The target was an ANR family transcriptional regulator from Moraxella.

Target sequence: MNNITTLLELEQARQELLHAELPADIKASQAEKLGDYRTAKRLWETVAKSAEKDSLTQKYAQIRHNFCQSAVMHNYKRPELKNLEANHVKA

Starting nanobody, numbered sequentially rather than by an antibody scheme: EVQLVESGGGVVQPGGSLRLSCVASRITVSTNPMAWYRQTPGNQRDWLATIYSAGAEFYADSVKGRFTVSRDNAKNTVYLQMNSLRPEDTALYYCRDNRDSYWGQGTLVTVSS

In silico complex, binder last:
């Protein structure tokens, strides 16, 4: 996740990701790196449902899904994105 | 009709470098997500890198630190700079418009001693 320096650019990347044709696990990983944990949660759920039962892929996807769900619940912000997203919220 | 034309493939020794080009027509690379994939015989196409219109770059773990995606908007061209090439990088390399699922014809890279 390089070359994003503004909140507008971050939101543009998030919107493009929604419509990108990528394998679901790749897309989920990118959504996480962009801090879009709602999107990442849904995508990891899809990966887990489509993976072979009890596979390493399914287990990994479930772990990432649970993390993203917690991140949504707690409004977690990635350290590298905090300044961009903080500038959006005014006190 | 969207056309994507890859070039720059060739034969190179391990440790070498190549730069692939993808010239696009009827689609603007500055406003569309563009990606590189590769395919080895008997396998599906593997995603390598994506560059989004806002400039975000993502890489597969297998190429991170060795490959760099970039673009020249004036030339409507996307590049893949490949450094520290390995025999396992031997593949047919494809450029793709990731929004509308357009593919190029591929350019062959052979890494052989």
């Amino acid at each position: 996740m390089n070359n994003i320096t503004t909140l507008l650019e971050l939101e543009q990347a998030r919107q493009e990701l929604l419509h990108a044709e990528l394998p679901a696990d790749i897309k989920a990983s990118q959504a996480e790196k962009l801090g879009d944990y709602r999107t990442a949660k849904r995508l990891w759920e899809t990966v887990a449902k489509s993976a072979e039962k009890d596979s390493l892929t399914q287990k990994y996807a479930q772990i990432r899904h649970n993390f993203c769900q917690s991140a949504v619940m707690h409004n977690y912000k990635r350290p590298e994105l905090k300044n961009l997203e903080a500038n959006h919220v005014k006190a | 009709e969207v056309q994507l034309v890859e070039s720059g493939g060739g034969v190179v020794q391990p440790g070498g470098s190549l730069r692939l080009s993808c010239v696009a027509s009827r689609i603007t690379v500055s406003t569309n997500p563009m990606a590189w994939y590769r395919q080895t015989p008997g396998n599906q196409r593997d995603w390598l890198a994506t560059i989004y219109s806002a400039g975000a770059e993502f890489y597969a773990d297998s190429v991170k630190g060795r490959f760099t995606v970039s673009r020249d908007n004036a030339k409507n061209t996307v590049y893949l700079q490949m450094n520290s090439l390995r025999p396992e990088d031997t593949a047919l390399y494809y450029c793709r418009d990731n929004r509308d699922s357009y593919w190029g014809q591929g350019t062959l890279v052979t890494v052989s001693s």

All structures and effects on binding described here were inferred by computation, and none was measured.

The first design, Thr50Trp/Tyr52Ser in CDR2, ranked worse than the starting nanobody, which remained the template for further changes. Tyr52 had rested against the target's Glu16, Leu17 and Gln30 and hydrogen-bonded to Gln30, while Thr50 had only grazed the target. The variant could not be placed reliably. Losing the ring, crowding from tryptophan, or both may have been responsible.

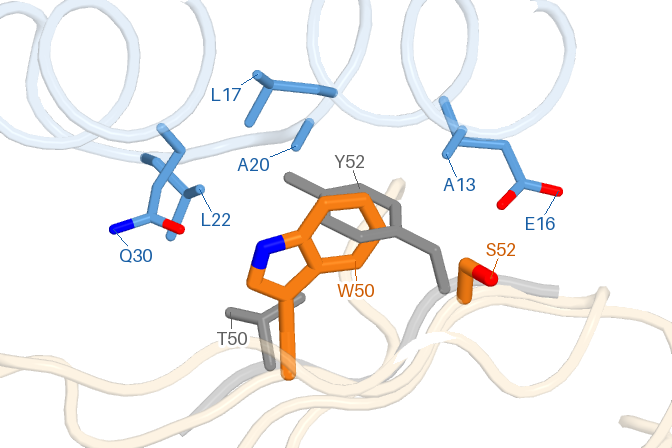
Thr50Trp/Tyr52Ser near target Glu16, Leu17, Leu22 and Gln30, with old side chains in gray, new ones in orange and target residues in blue. Only one of the repeated predictions is pictured each time, with dashes for its possible hydrogen bonds; the text counts only contacts that most of the models share.

Asn98Gly, in CDR3, was favored by the calculation and became the template. Glycine gave up asparagine's contact with target Leu22 but kept the backbone-to-backbone hydrogen bond with target Glu21, and the binder's Pro33 gained contact with target Glu16. A main-chain bond needs no side chain, and glycine's flexibility may have let the loop form it with less strain.

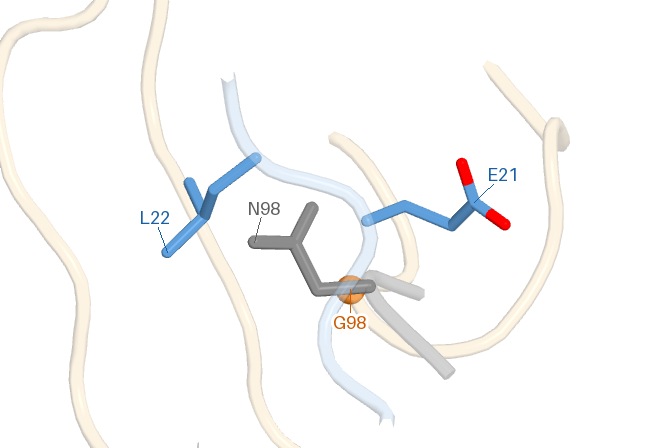
Asn98Gly beside target Glu21 and Leu22.

With Ala54Ser/Ala56Ile in CDR2, the modelled interface improved, and both changes were carried forward. Position 54 moved its contact from target Gln12 to Glu9, while isoleucine reached target Met1 as well as Ile4, which alanine had already touched. The binder's Gly55 and Glu57 lost hydrogen bonds to the target's N-terminus. Added hydrophobic contact plausibly outweighed that loss, though neither change was tested alone.

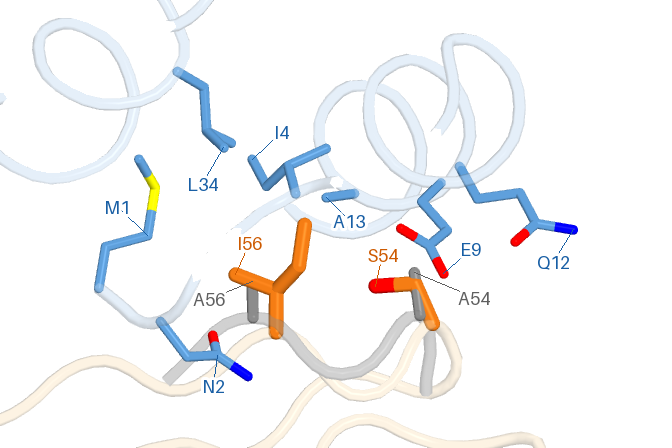
Ala54Ser/Ala56Ile with target Met1, Ile4, Glu9 and Gln12.

Pro33Leu/Ser53Gln/Arg99Lys, spanning all three CDRs, ranked about level with the template and was not kept. Position 33 traded target Glu16 for Leu22, Gln53 retained only the backbone hydrogen bond to Glu16, and position 99 stayed peripheral. Elsewhere, the binder's Thr50 gained a hydrogen bond to target Gln30, Tyr52 shifted its packing from Gln30 to Ala13, and Arg96 lost its hold on target Glu21. Gains and losses may have cancelled.

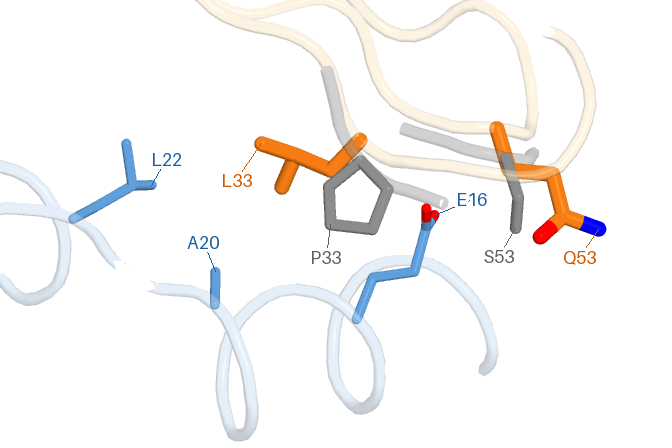
Pro33Leu/Ser53Gln near target Glu16, Ala20 and Leu22.

The calculation strongly disfavored Phe58Thr in CDR2. The phenyl ring had lain against the target's Met1, Gln30, Lys33 and Leu34, whereas threonine reached only Lys33 and Leu34. The nanobody shifted, making new contacts through its Tyr37, Trp47 and Thr50 but losing Tyr52's packing against the target. The ring therefore seemed both to cover a surface and to keep the binder seated.

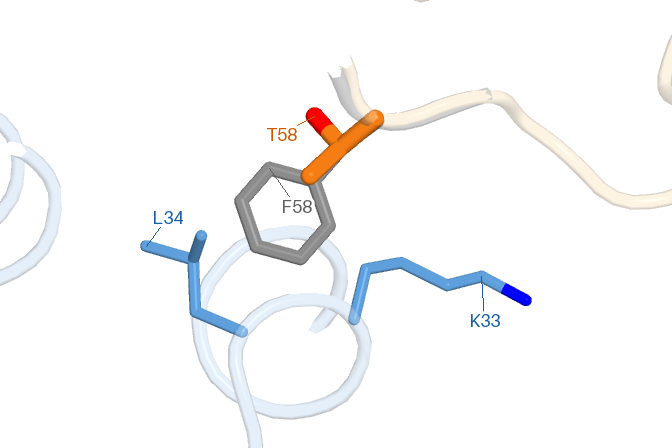
Phe58Thr beside target Lys33 and Leu34, with the old binder laid onto the new pose.

Asn32Ile/Ile56Phe ranked far worse than the template. In CDR1, position 32 only brushed target Glu16 with either side chain. In CDR2, phenylalanine kept isoleucine's contacts with target Met1 and Ile4 and added Ala13 and Leu34. These contacts did not explain the result, and showed that touching more of the target need not mean fitting it better.

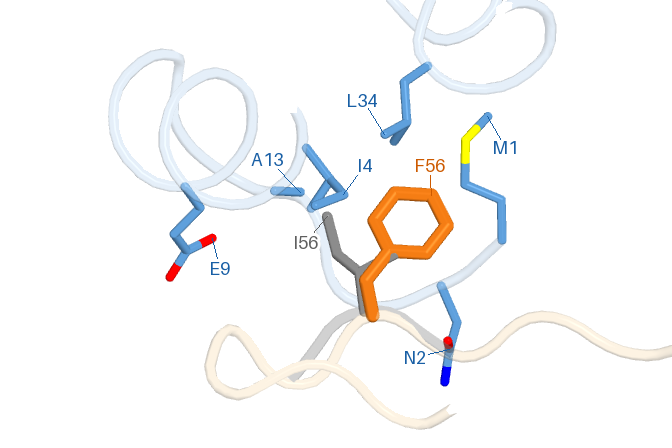
Ile56Phe among target Met1, Ile4, Ala13 and Leu34.

Ser54Asn made the modelled interface deteriorate sharply. Serine had sat against target Glu9, and asparagine instead hydrogen-bonded to that residue's backbone. A new hydrogen bond does not always repay the cost of stripping water from an amide, and the larger side chain may also have fitted poorly here.

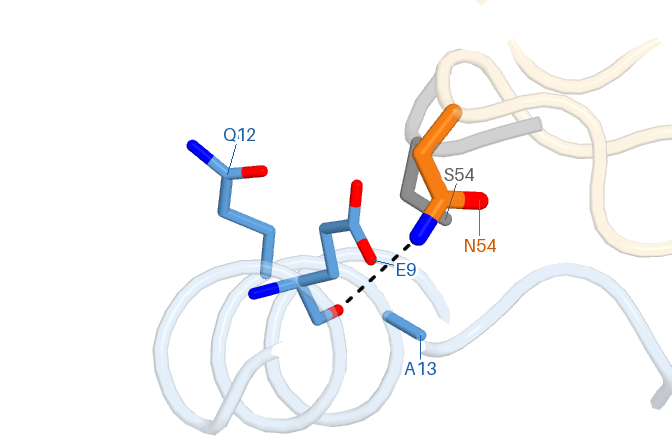
Ser54Asn near target Glu9, Gln12 and Ala13.

The design Phe58Asn/Arg96Tyr was heavily disfavored and yielded no dependable pose. It removed the ring that had covered target Gln30, Lys33 and Leu34, together with the CDR3 arginine that had leaned on target Glu21 and hydrogen-bonded to its backbone. Given the result of Phe58Thr, losing the ring could have been enough, so the cost of replacing Arg96 remained unknown.

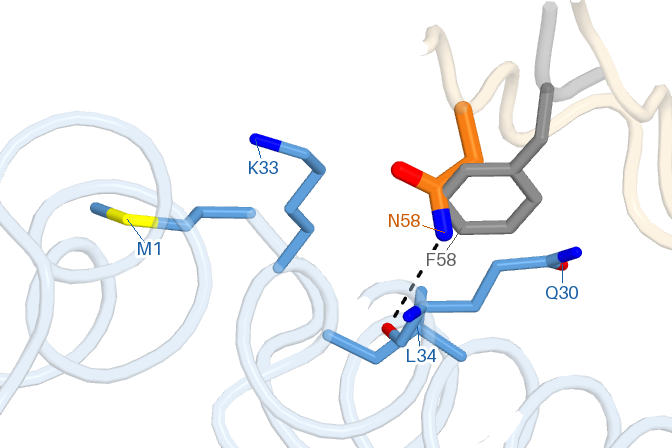
Phe58Asn with target Met1, Gln30, Lys33 and Leu34.

Tyr52Trp/Asp100Arg ranked much worse, and its placement on the target was uncertain. Tryptophan is aromatic, but its larger ring and differently placed donor may not have reproduced tyrosine's fit against target Glu16, Leu17 and Gln30. Asp100, in CDR3, had made only glancing contact with target Glu21, although reversing its charge could also have mattered.

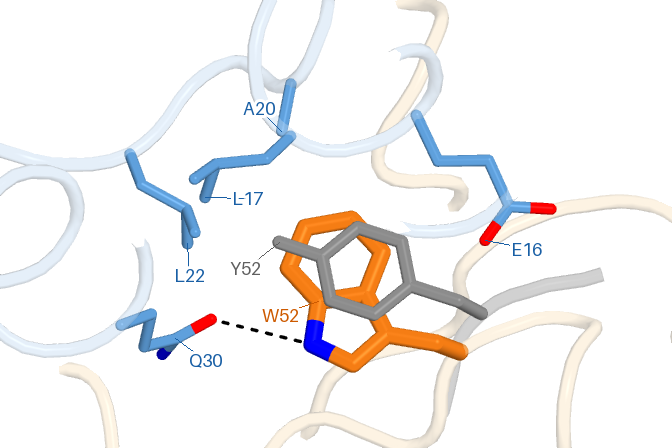
Tyr52Trp near target Glu16, Leu17, Leu22 and Gln30.

Arg99Asn, in CDR3, was disfavored by the calculation. Arginine had lightly touched target His19 and Glu21, and asparagine did likewise while also brushing Ala20. The binder's Arg96 stopped packing against Glu21. One possible reading was that a positive charge at position 99 helped near this glutamate even without close contact.

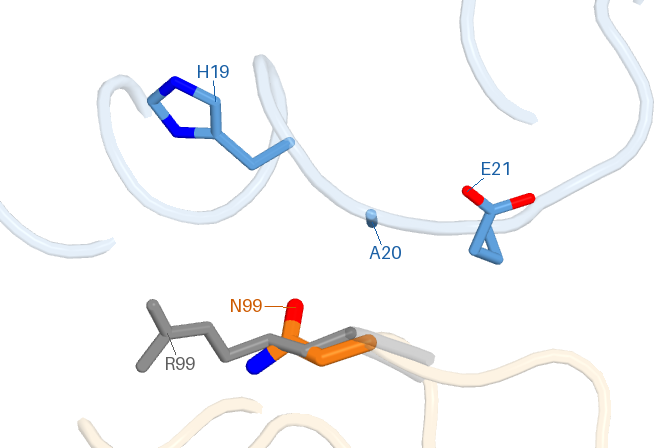
Arg99Asn beside target His19, Ala20 and Glu21.

Asn32Arg/Arg99Lys left the ranking essentially unchanged, so the template stood. Arg32, like asparagine, merely skimmed target Glu16, and Lys99 stayed loosely by target Glu21 while losing the faint contact with His19. Both positions lay at the rim of the interface, where long charged side chains can remain in water, and lysine preserved the charge at position 99.

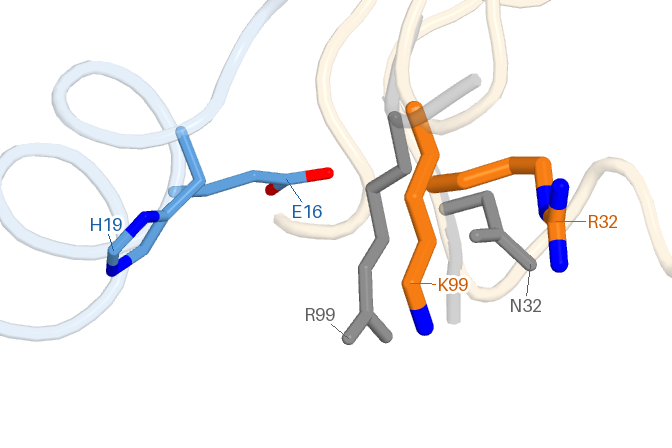
Asn32Arg/Arg99Lys with target Glu16 and His19.

Pro33Arg/Ser53Asn/Ser54Leu ranked far below the template, and no trustworthy complex emerged. Pro33 had touched target Glu16, Ser53 had hydrogen-bonded to it, and Ser54 had rested on target Glu9. Each replacement was larger, which suggested crowding along this stretch of the target, but their separate effects could not be resolved.

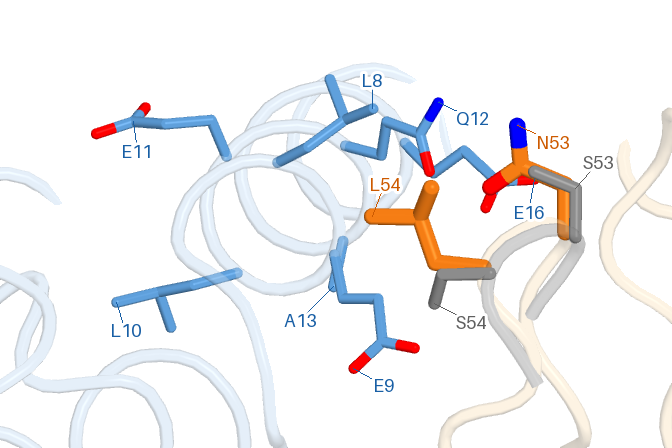
Ser53Asn/Ser54Leu near target Glu9, Gln12, Ala13 and Glu16, with the variant laid onto the earlier design's pose.

The calculation strongly disfavored Tyr52Asn/Gly98Leu and could not settle on a pose. Asparagine lacked the ring that had spanned target Glu16, Leu17 and Gln30. Leucine added bulk and restricted the backbone where CDR3 had hydrogen-bonded to target Glu21. Either change could have unseated the binder.

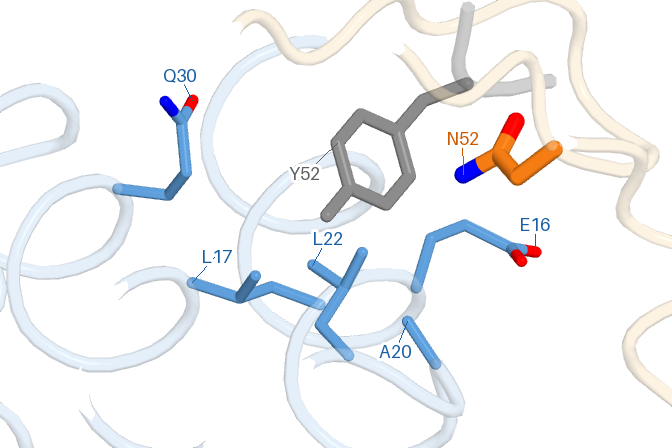
Tyr52Asn among target Glu16, Leu17, Leu22 and Gln30.

With Pro33Arg/Ser53Asp, the modelled interface deteriorated greatly. Both positions left target Glu16 as the nanobody adopted a different pose. Arg33 formed a salt bridge with target Asp25, while Asp53 met the target's Ala51 and Glu52 and hydrogen-bonded to its Ser55 and Glu52 backbone. Repulsion between aspartate and Glu16 may have helped to dislodge the original arrangement.

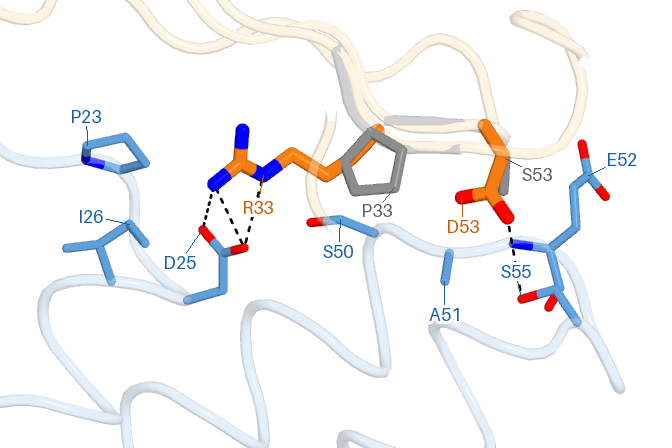
Pro33Arg/Ser53Asp near target Asp25, Ala51, Glu52 and Ser55, with the old binder laid onto the new pose.

Ser53Tyr/Gly98Val ranked far worse and could not be positioned with confidence. In the template, these small residues had hydrogen-bonded to target Glu16 and Glu21, respectively. Bonds involving the backbone require a loop to approach closely, which a bulky ring or a branched side chain may have prevented.

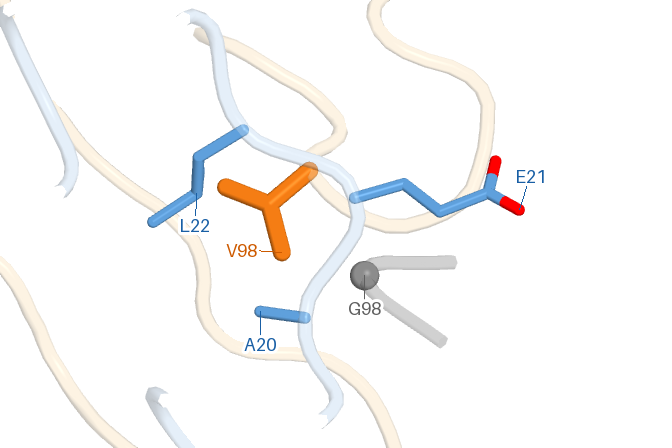
Gly98Val beside target Ala20, Glu21 and Leu22.

Ser54Ala/Glu57Lys/Phe58Thr, all in CDR2, was disfavored by a wide margin. Ala54 still touched target Glu9, but Lys57 lost glutamate's packing and backbone hydrogen bond with target Asn2, and Thr58 kept only target Lys33 and Leu34. The pose shifted and the binder's Tyr52 lost its packing, just as with Phe58Thr alone, pointing to the missing ring as a sufficient cause.

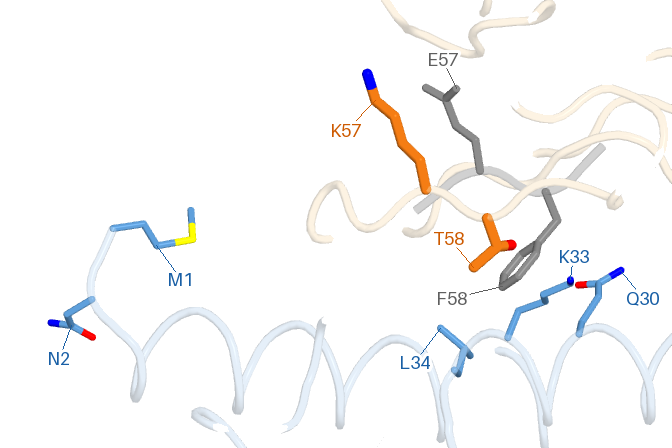
Glu57Lys/Phe58Thr with target Met1, Asn2, Gln30, Lys33 and Leu34.

Ser54Arg ranked much worse than the template. Arginine left target Glu9 to lie against Gln12 and hydrogen-bond to it, while the binder's Arg96 lost its packing against target Glu21. No salt bridge appeared despite the nearby glutamates. Together with Ser54Asn, this suggested that small size mattered more here than an added hydrogen bond.

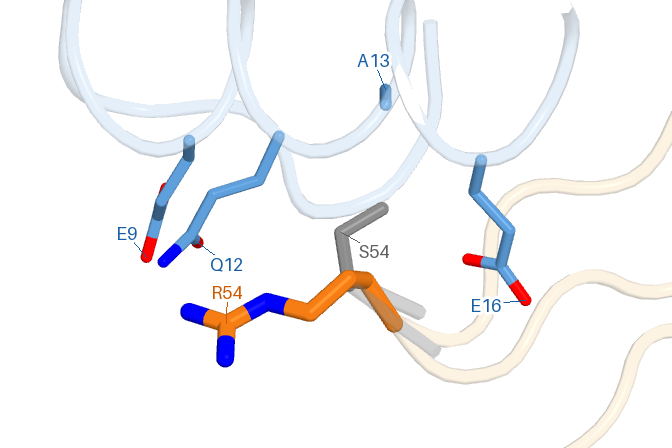
Ser54Arg near target Glu9, Gln12, Ala13 and Glu16.

Ser53Thr/Arg99Lys/Ser101Gly ranked better and became the template. Threonine preserved serine's backbone and side-chain hydrogen bonds to target Glu16 and added packing against it. In CDR3, Lys99 and Gly101 remained marginal contacts, and Arg96 lost its packing against target Glu21. Threonine's extra methyl group offered a plausible explanation, but no design isolated it.

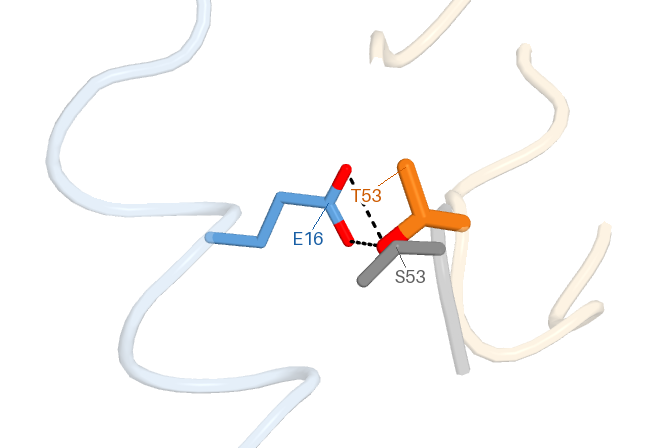
Ser53Thr beside target Glu16.

Phe58Ala was strongly disfavored against this new template and gave no reliable pose. A methyl group could hardly cover target Gln30, Lys33 and Leu34 as the ring had done, in keeping with the poor showing of threonine at this position.

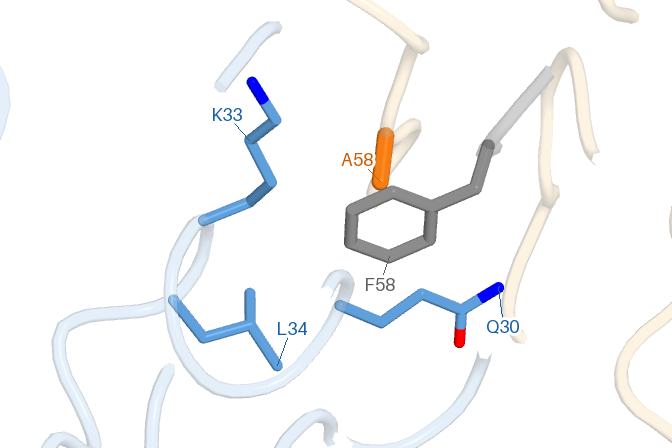
Phe58Ala with target Gln30, Lys33 and Leu34.

The best design overall carried Ser53Thr/Ala54Ser/Ala56Ile/Asn98Gly/Arg99Lys/Ser101Gly. It ranked far better than the starting nanobody, and its interface was predicted with confidence.

Its sequence: EVQLVESGGGVVQPGGSLRLSCVASRITVSTNPMAWYRQTPGNQRDWLATIYTSGIEFYADSVKGRFTVSRDNAKNTVYLQMNSLRPEDTALYYCRDGKDGYWGQGTLVTVSS

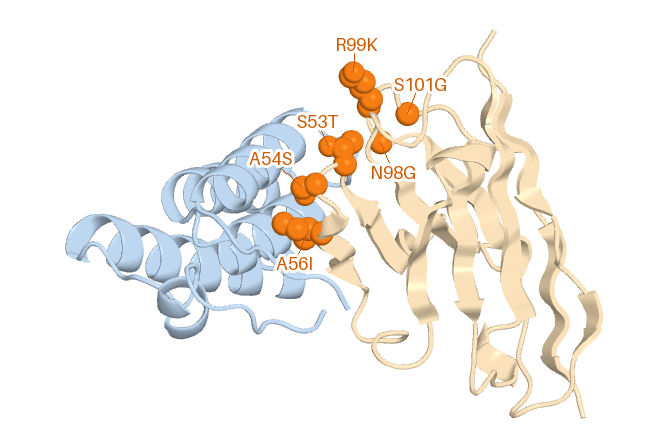
The whole final complex, with the target in pale blue, the binder in pale orange and side chains that differ from the start as orange spheres.

Against this target, the predictions favored a binder anchored by aromatic residues in CDR2: Phe58 across target Gln30, Lys33 and Leu34, and Tyr52 against target Glu16, Leu17 and Gln30, with a hydrogen bond to Gln30. The evidence was firmest for Phe58, since Tyr52 was only replaced alongside other changes. Around these anchors, the preferred designs had a small hydroxyl-bearing residue at binder position 53 to engage target Glu16, a small residue at 54, and isoleucine at 56 against target Ile4. The backbone of binder Gly55 and Glu57 held target Asn2, while framework Trp47 covered target Leu22 and Ile26.

In CDR3, the predictions favored glycine at 98, which joined Arg96 in hydrogen-bonding to the backbone of target Glu21, and a positively charged residue at 99. They disfavored shrinking Phe58 or enlarging Ser54, as well as combinations that replaced Tyr52 or placed aspartate or tyrosine at 53, phenylalanine at 56, arginine at 33, or a branched hydrophobic residue at 98. Predicted binding improved through modest adjustments that preserved the aromatic anchors and the hydrogen bonds to target Glu16 and Glu21.